The surface that the binder covered on its target, a bacterial CheY response receiver associated with MCPs of class 40H, ran from the C-terminal helix across the preceding loop and strand to a neighbouring helix. It combined several arginines with nonpolar side chains and exposed backbone. The binder was an antibody Fv of 229 residues. All structures and binding outcomes described here were predicted by a computational model, and none was measured.

Target sequence: MSRHIVVIDDCPVTLEMVKDYLAEAGFRVSTCDCAVYSNHLIYARRPPDLILLDVMLPLMSGTKKAKALKSRERSRDIPILLMSSKEEVELRTLTAMAGADGYLPKPFSAANLVRTIRSLLAA

Starting design: VH: EVQLVQSGAEVKKPGSSVKVSCKASGYDITRYFTHWVRQAPGQGLEWIGEILPAEDYINYNQKFKDRATLTVDKSTSTAYMELSSLRSEDTAVYYCARELGLVGLLTGLAIWGQGTLVTVSS VL: DIQMTQSPSSVSASVGDRVTITCKASQGIPGYLAWYQQKPGKSPKLLIYAGGFLQSGVPSRFSDSGSGTDFTLTISSLQPEDFATYFCQQSGSSTRTFGGGTKVEIK

Predicted structure:
Amino acid sequence: MSRHIVVIDDCPVTLEMVKDYLAEAGFRVSTCDCAVYSNHLIYARRPPDLILLDVMLPLMSGTKKAKALKSRERSRDIPILLMSSKEEVELRTLTAMAGADGYLPKPFSAANLVRTIRSLLAA
Amino acid sequence: EVQLVQSGAEVKKPGSSVKVSCKASGYDITRYFTHWVRQAPGQGLEWIGEILPAEDYINYNQKFKDRATLTVDKSTSTAYMELSSLRSEDTAVYYCARELGLVGLLTGLAIWGQGTLVTVSS
Amino acid sequence: DIQMTQSPSSVSASVGDRVTITCKASQGIPGYLAWYQQKPGKSPKLLIYAGGFLQSGVPSRFSDSGSGTDFTLTISSLQPEDFATYFCQQSGSSTRTFGGGTKVEIK
Repeated sequence: MSRHIVVIDDCPVTLEMVKDYLAEAGFRVSTCDCAVYSNHLIYARRPPDLILLDVMLPLMSGTKKAKALKSRERSRDIPILLMSSKEEVELRTLTAMAGADGYLPKPFSAANLVRTIRSLLAA
Repeated sequence: EVQLVQSGAEVKKPGSSVKVSCKASGYDITRYFTHWVRQAPGQGLEWIGEILPAEDYINYNQKFKDRATLTVDKSTSTAYMELSSLRSEDTAVYYCARELGLVGLLTGLAIWGQGTLVTVSS
Repeated sequence: DIQMTQSPSSVSASVGDRVTITCKASQGIPGYLAWYQQKPGKSPKLLIYAGGFLQSGVPSRFSDSGSGTDFTLTISSLQPEDFATYFCQQSGSSTRTFGGGTKVEIK
């Protein structure tokens, strides 16, 4: 079975771009533009293998979402990769505070996205 | 203790091939990127490629794609770099290196082998 | 491929001096830069990764700065053990490239 990536970002262009990049690399991809409504994807019968999560989301920040996911037994073991246009020093700090497993500064290439995800899945 | 130990120096003729070994100890070689980098005498560093065995992922510098082959033998915890059709300009020290492999990024070759001198001469 | 132009090619400095080394990338590489030290006959040693984080065991006199295309490694107070060649490396694209190196010589 293909590994399943859930992508949460409120930008439709970013969602399509990331979906295309990951599908080309052989992943099954589900997208969501809302942190609150992403729960039906995350808490499904088969949980995702990784969550790619934008830091700057409306209503609930990606760092707050990541922290919530890491606090719950059903989701705490799912790798979370943050993405953001914030400066890398700040992004690394936010990642640590949220308990996320890694980060990817925007803008990123397809190659860097895929190898970062594979590195987290190999861990 | 994490370390990478490489095979000994080699002298090769133009047109032949070389296969350099890099034995990993202290960690699971399949779960980290292993990189290969070379350095011609008195020159800078040149990246050859990377391999992540757990994901069946190999990425080559385009310059070397037709001549370099990266493999890993999981049972011996040993990475290999083979370079074919050798020329005199391939004379260099060849390094294996392990990526940091922790939080986030695509950077930082934290653990290096001692290097393997490959000399290509007629 | 992203080319890295490193300058100067060499510098002579005294113990205690502040030394700066620059790398310029041909394209933006936010957060995708590392710095290495290499002493004669030895393997490179990672100093700084991910655009600003010191590797374990690296003295705090080493720092970097910069963004986009322009990056600087600084040694705030040069020590005798800092005699070496320094390289930057980018990983902002699928091909990693190194700067040409800067040899730091102690007067």

Residues were numbered sequentially along each chain, rather than by an antibody scheme. Binder residues carry the prefix VH or VL, and those without a prefix belong to the target. Each trial was made on, and compared with, the best design so far, termed the reference, which at first was the starting design.

## Trial 1: VH 55 and VL 32

Predicted affinity decreased with VH Glu55Tyr/VL Tyr32Asn. In the reference, VH Glu55 formed a salt bridge with Arg3 and lay against Arg118, while VL Tyr32 rested on Pro105 and hydrogen-bonded to its backbone. The variant could not be placed reliably on the target, so its contacts were unknown. Loss of either the negative charge or the aromatic ring at VL 32 could have been responsible, and the pair was discarded.

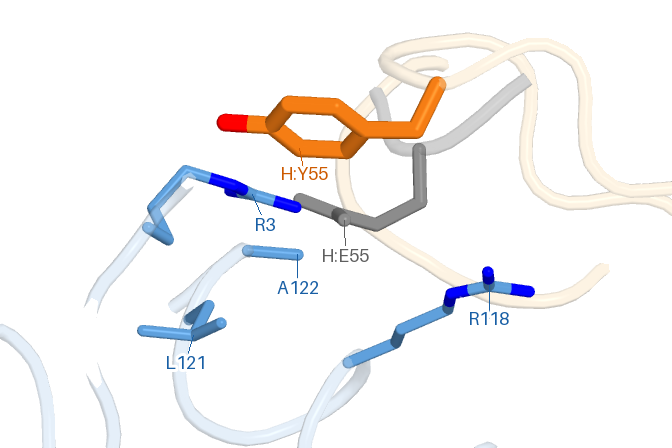
VH Glu55Tyr laid onto the reference pose, with the old side chain in gray, the new one in orange and target residues Arg3, Arg118, Leu121 and Ala122 in blue. Throughout, dashed lines are the polar contacts of just the one model drawn; some don't hold up in repeat predictions, and the text doesn't count them.

## Trial 2: VH 105 and VL 94

The VH Leu105Gln/VL Ser94Thr variant was predicted to bind worse and was not kept. VH Leu105, in CDR-H3, had packed against Tyr103, whereas VL Ser94 had only grazed Ala111. A long polar side chain may have fitted poorly beside Tyr103, but without a dependable model of the complex neither replacement could be singled out.

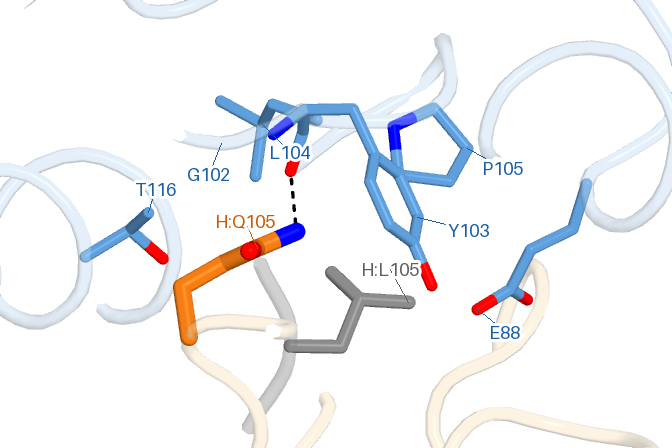
VH Leu105Gln beside target residues including Glu88, Tyr103 and Pro105.

## Trial 3: VL 92 and VL 94

With VL Gly92Trp/Ser94Asp, predicted affinity increased, and the variant became the reference. VL Gly92, in CDR-L3, had made only marginal contact with Ser109 and Asn112. The tryptophan lay across Pro107, Phe108 and Ser109, and its backbone hydrogen-bonded to Ser109. VL Asp94, like the serine before it, scarcely reached Ala111.

Elsewhere, VH Glu50 gained packing against Arg115, VH Val103 against Gly102 and VL Phe53 against Glu88, while VL Tyr32 lost its hydrogen bond to Pro105. Covering the largely nonpolar loop with a broad ring seemed the likeliest source of the gain, although the two replacements were not tested separately.

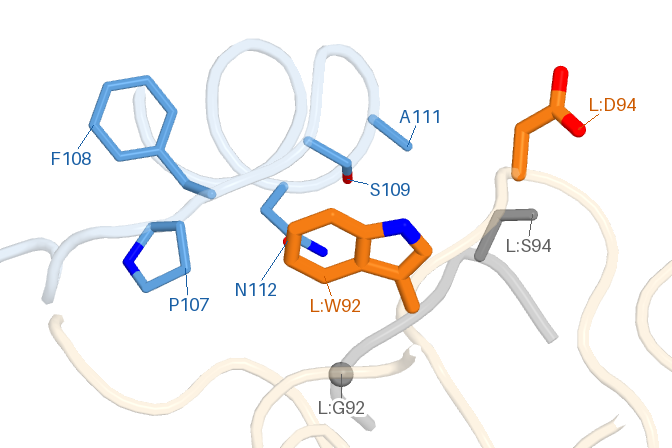
VL Gly92Trp/Ser94Asp with target residues Pro107, Phe108, Ser109, Ala111 and Asn112.

## Trial 4: VH 105 and VL 31

VH Leu105Gly/VL Gly31Asn was predicted to be beneficial, and both replacements were carried forward. In the reference, VH Leu105 now lay against Glu88 and Pro105. Glycine gave up that packing and formed a backbone-to-backbone hydrogen bond with Tyr103. In addition, VH Leu106 came to rest on Pro105, and the framework residue VL Tyr49 hydrogen-bonded to Arg92. Removing the side chain may have let CDR-H3 approach the target strand more closely. VL 31 made no persistent contact before or after, though an indirect contribution remained possible.

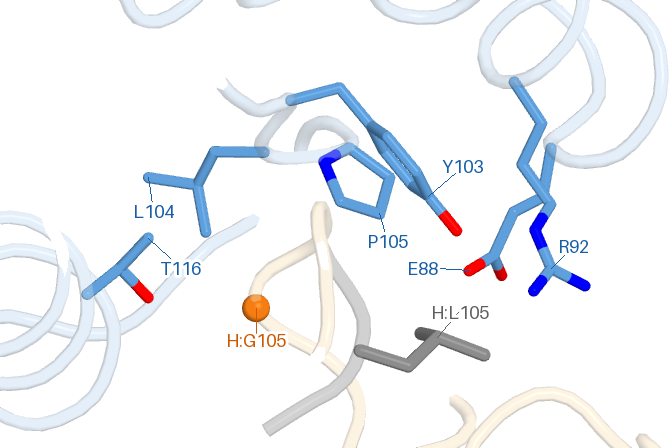
VH Leu105Gly among target residues including Glu88, Arg92, Tyr103 and Pro105.

## Trial 5: VH 54 and VH 105

Predicted affinity was far lower for VH Ala54Val/Gly105Leu, so the reference stood. VH Ala54 had touched Ala122, and VH Gly105 had bonded to the backbone of Tyr103. No reliable pose emerged for the variant. The result agreed with the idea that leucine obstructed the approach to the strand, but a branched valine beside Ala122 might also have been costly.

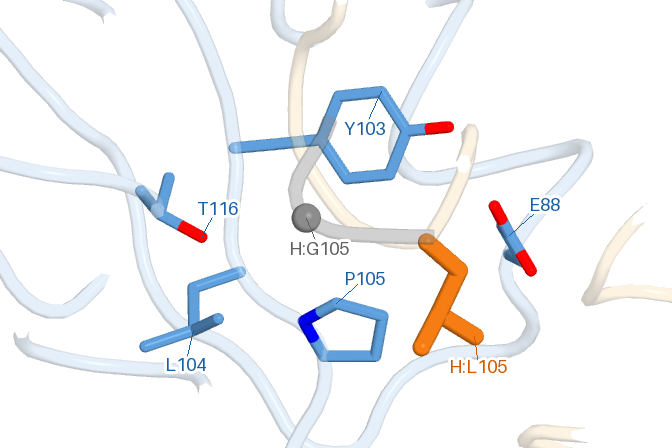
VH Gly105Leu near target residues Glu88, Tyr103, Leu104, Pro105 and Thr116.

## Trial 6: VH 33 and VH 55

VH Phe33Trp/Glu55Tyr was predicted to be deleterious and was set aside. VH Trp33 preserved the packing against Arg115 and added a hydrogen bond to Ser119. VH Glu55 had formed salt bridges with both Arg3 and Arg118. The tyrosine instead hydrogen-bonded to Arg3 and the backbone of Leu121, and packed against Arg3, Leu121 and Ala122. VL Asn31 also gained a hydrogen bond to Glu88, while VH Val103 lost contact with Gly102. The new neutral interactions apparently did not make up for the lost charge pairing, although a penalty from the tryptophan could not be excluded.

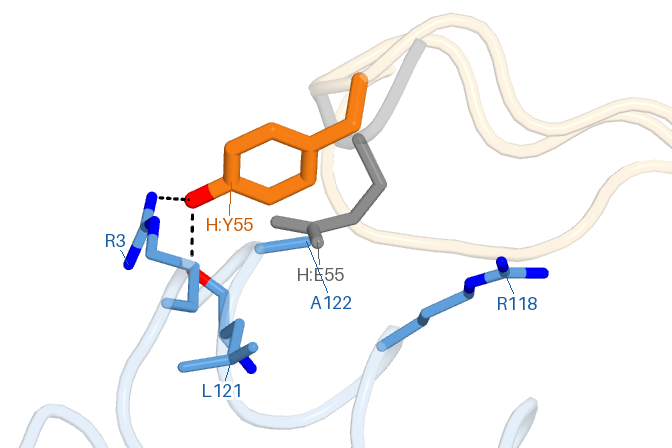
VH Glu55Tyr with target residues Arg3, Arg118, Leu121 and Ala122.

## Trial 7: VL 32 and VL 93

VL Tyr32Asp/Ser93Asp caused a large decrease in predicted affinity and was rejected. VL Tyr32 had packed against Asn112 and hydrogen-bonded to it, while VL Ser93 had only brushed Ala111. The variant's binding geometry remained uncertain. Losing the ring may have left a gap, and two more carboxylates near an uncharged part of the target may have been costly to desolvate.

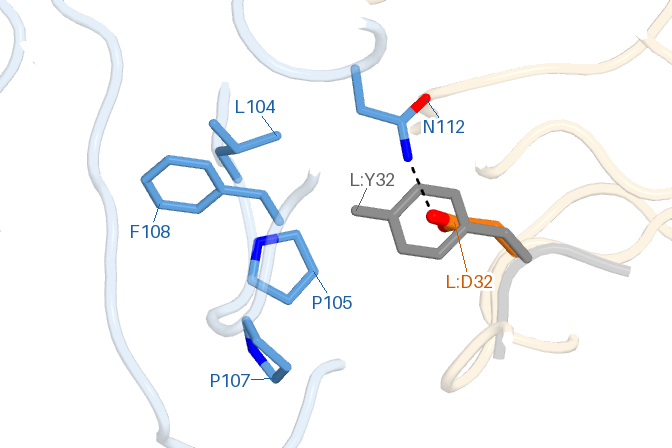
VL Tyr32Asp beside target residues including Pro105, Phe108 and Asn112.

## Trial 8: VL 96

The single replacement VL Arg96Trp gave higher predicted affinity and entered the reference. VL Arg96 had lain against Arg115, bringing two positive charges together. Tryptophan kept the packing without the charge, and no other contact changed. Relief of repulsion was the simplest explanation, perhaps aided by the attraction between an aromatic face and a guanidinium group.

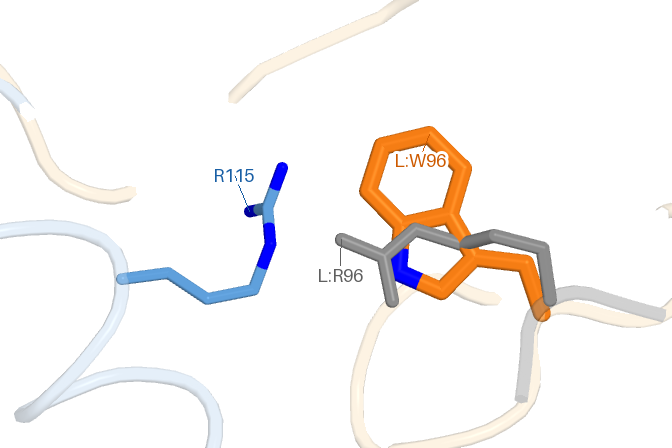
VL Arg96Trp next to target residue Arg115.

## Trial 9: VH 54

VH Ala54Lys was predicted to be neutral and was not adopted. Lysine maintained the contact with Ala122 and added hydrogen bonds to the backbones of Ala122 and Ala123. VH Arg31 gained packing against Ala122, while VL Pro30 lost its contact with Pro107. Hydrogen bonds at a chain terminus often compete with water, which may explain why these brought no net benefit.

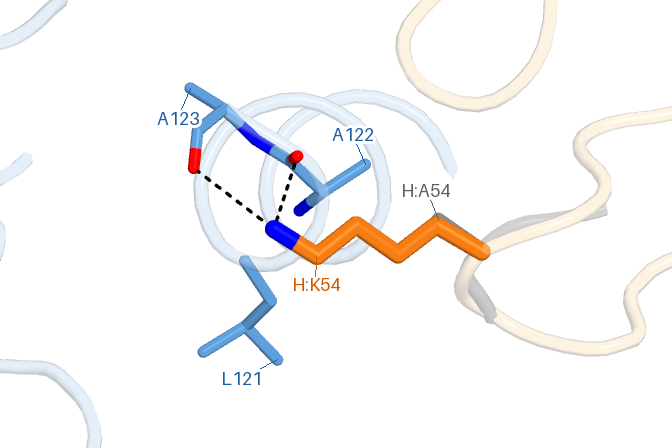
VH Ala54Lys with target residues Leu121, Ala122 and Ala123.

## Trial 10: VH 55

Carrying VH Glu55Tyr alone, the design was predicted to bind far worse, and the glutamate was retained. It had bridged Arg3 and Arg118 while packing against Arg118 and Leu121. Although the variant yielded no trustworthy pose, this trial isolated the replacement, and it suggested that the two arginines needed a negatively charged partner.

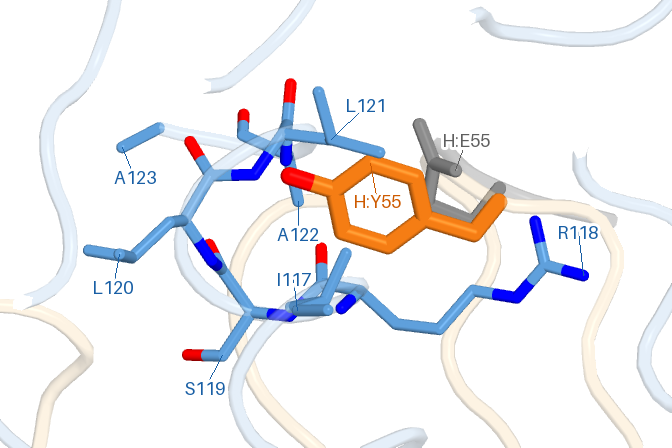
VH Glu55Tyr laid onto the reference pose, beside target residues Ile117 to Ala123.

## Trial 11: VH 31 and VH 55

For VH Arg31Ile/Glu55Tyr, predicted affinity was much lower, and neither replacement was kept. VH Arg31 had hydrogen-bonded to the backbones of Ala122 and Ala123, whereas isoleucine merely rested on Ala122. VH Tyr55 still lay against Arg118 and Leu121 but formed no salt bridges, and VH Glu50 lost its packing against Arg115. Packing thus appeared to be a poor substitute for charge at VH 55. Because the tyrosine was so damaging alone, the effect of the isoleucine could not be judged.

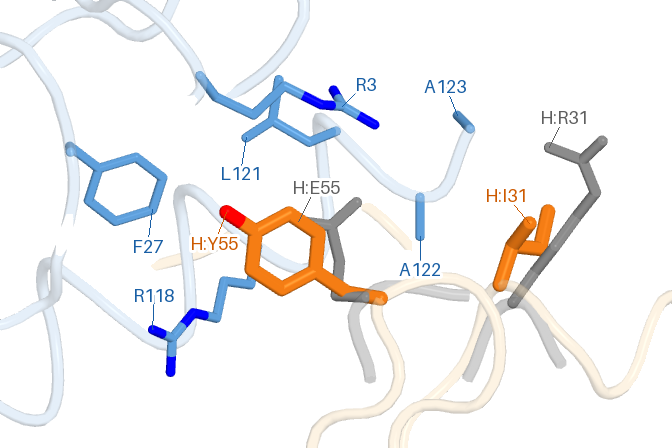
VH Arg31Ile/Glu55Tyr with target residues including Arg3, Arg118, Leu121, Ala122 and Ala123.

## Trial 12: VL 53

VL Phe53Met left predicted affinity essentially unchanged, and the reference was retained. The phenylalanine had spanned Glu88, Val89 and Arg92, whereas methionine reached only Arg92. Packing was also lost between VH Val103 and Tyr103 and between VH Leu106 and Glu88. The contacts did not explain this tolerance, unless those lost had contributed little.

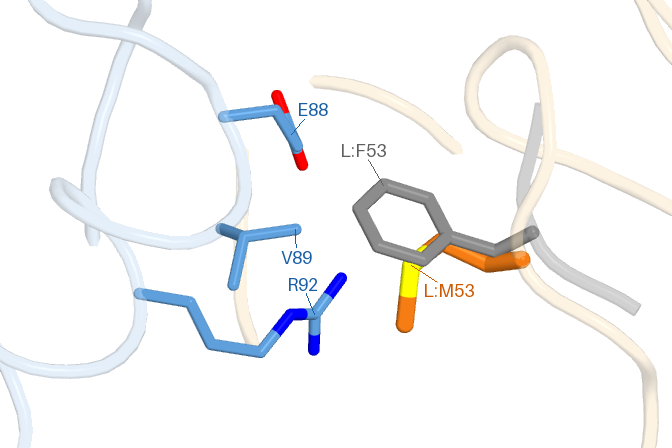
VL Phe53Met facing target residues Glu88, Val89 and Arg92.

## Trial 13: VH 107 and VL 32

VH Thr107Val/VL Tyr32Ile was predicted to be strongly deleterious and was discarded. VH Thr107 had made only glancing contact with Arg115, and VL Tyr32 had packed against Asn112. The new complex could not be modelled with confidence. Together with trials 1 and 7, this pointed to a need for the tyrosine ring that an aliphatic side chain did not meet, although each of these trials included a second replacement.

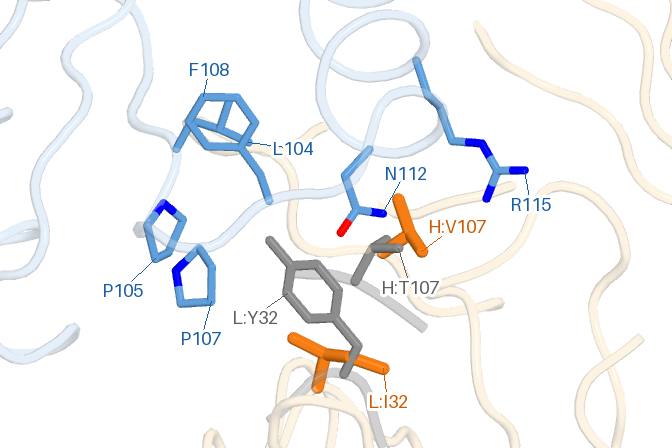
VH Thr107Val/VL Tyr32Ile with target residues including Pro105, Phe108, Asn112 and Arg115.

## Trial 14: VL 30 and VL 92

The VL Pro30Gly/Trp92Tyr variant was predicted to bind about as well as the reference and did not displace it. Both positions gave up their packing against Pro107, but VL Tyr92 still covered Phe108 and Ser109 and kept the hydrogen bonds from its backbone to Ser109 and Asn112. VL Tyr32 gained contact with Phe108 and a hydrogen bond to the backbone of Pro105, and VL Asn31 packed against Glu88. These gains may have offset the losses, allowing a smaller aromatic residue to serve.

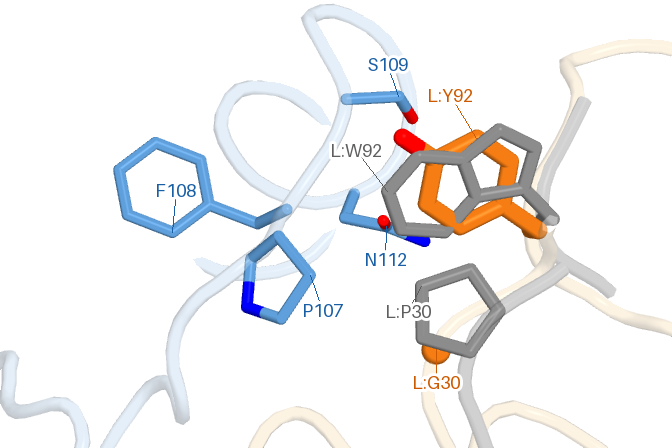
VL Pro30Gly/Trp92Tyr with target residues Pro107, Phe108, Ser109 and Asn112.

## The resulting design and the target's preferences

The best design was that of trial 8, which carried VH Leu105Gly and VL Gly31Asn/Gly92Trp/Ser94Asp/Arg96Trp. Its predicted affinity was far higher than that of the starting design, and its interface was modelled with moderate confidence.

Final design: VH: EVQLVQSGAEVKKPGSSVKVSCKASGYDITRYFTHWVRQAPGQGLEWIGEILPAEDYINYNQKFKDRATLTVDKSTSTAYMELSSLRSEDTAVYYCARELGLVGGLTGLAIWGQGTLVTVSS VL: DIQMTQSPSSVSASVGDRVTITCKASQGIPNYLAWYQQKPGKSPKLLIYAGGFLQSGVPSRFSDSGSGTDFTLTISSLQPEDFATYFCQQSWSDTWTFGGGTKVEIK

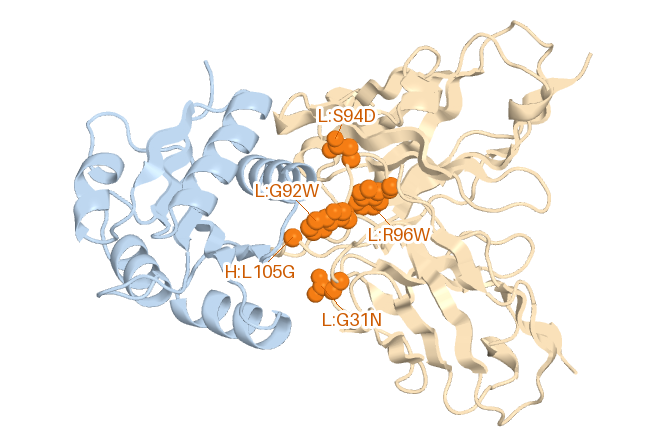
The whole final complex, with the target in pale blue, the binder in pale orange and the side chains that differ from the start as orange spheres.

The predictions most clearly favored acidic and aromatic partners for the target's arginines. Single replacements supported glutamate over tyrosine at VH 55, between Arg3 and Arg118, and tryptophan over arginine at VL 96, against Arg115. That arginine also formed salt bridges with VH Glu50 and VH Glu99, which were never varied, and packed against VH Phe33.

On the less direct evidence of paired replacements, the predictions favored an aromatic residue at VL 92 over Phe108 and Ser109, tyrosine at VL 32 beside Asn112, and glycine at VH 105 for backbone pairing with Tyr103. Methionine at VL 53 and lysine at VH 54 were tolerated without benefit. The changes to avoid, by these predictions, were removing the acid at VH 55, placing a positive charge against Arg115 and, probably, adding bulk at VH 105 or taking the ring from VL 32.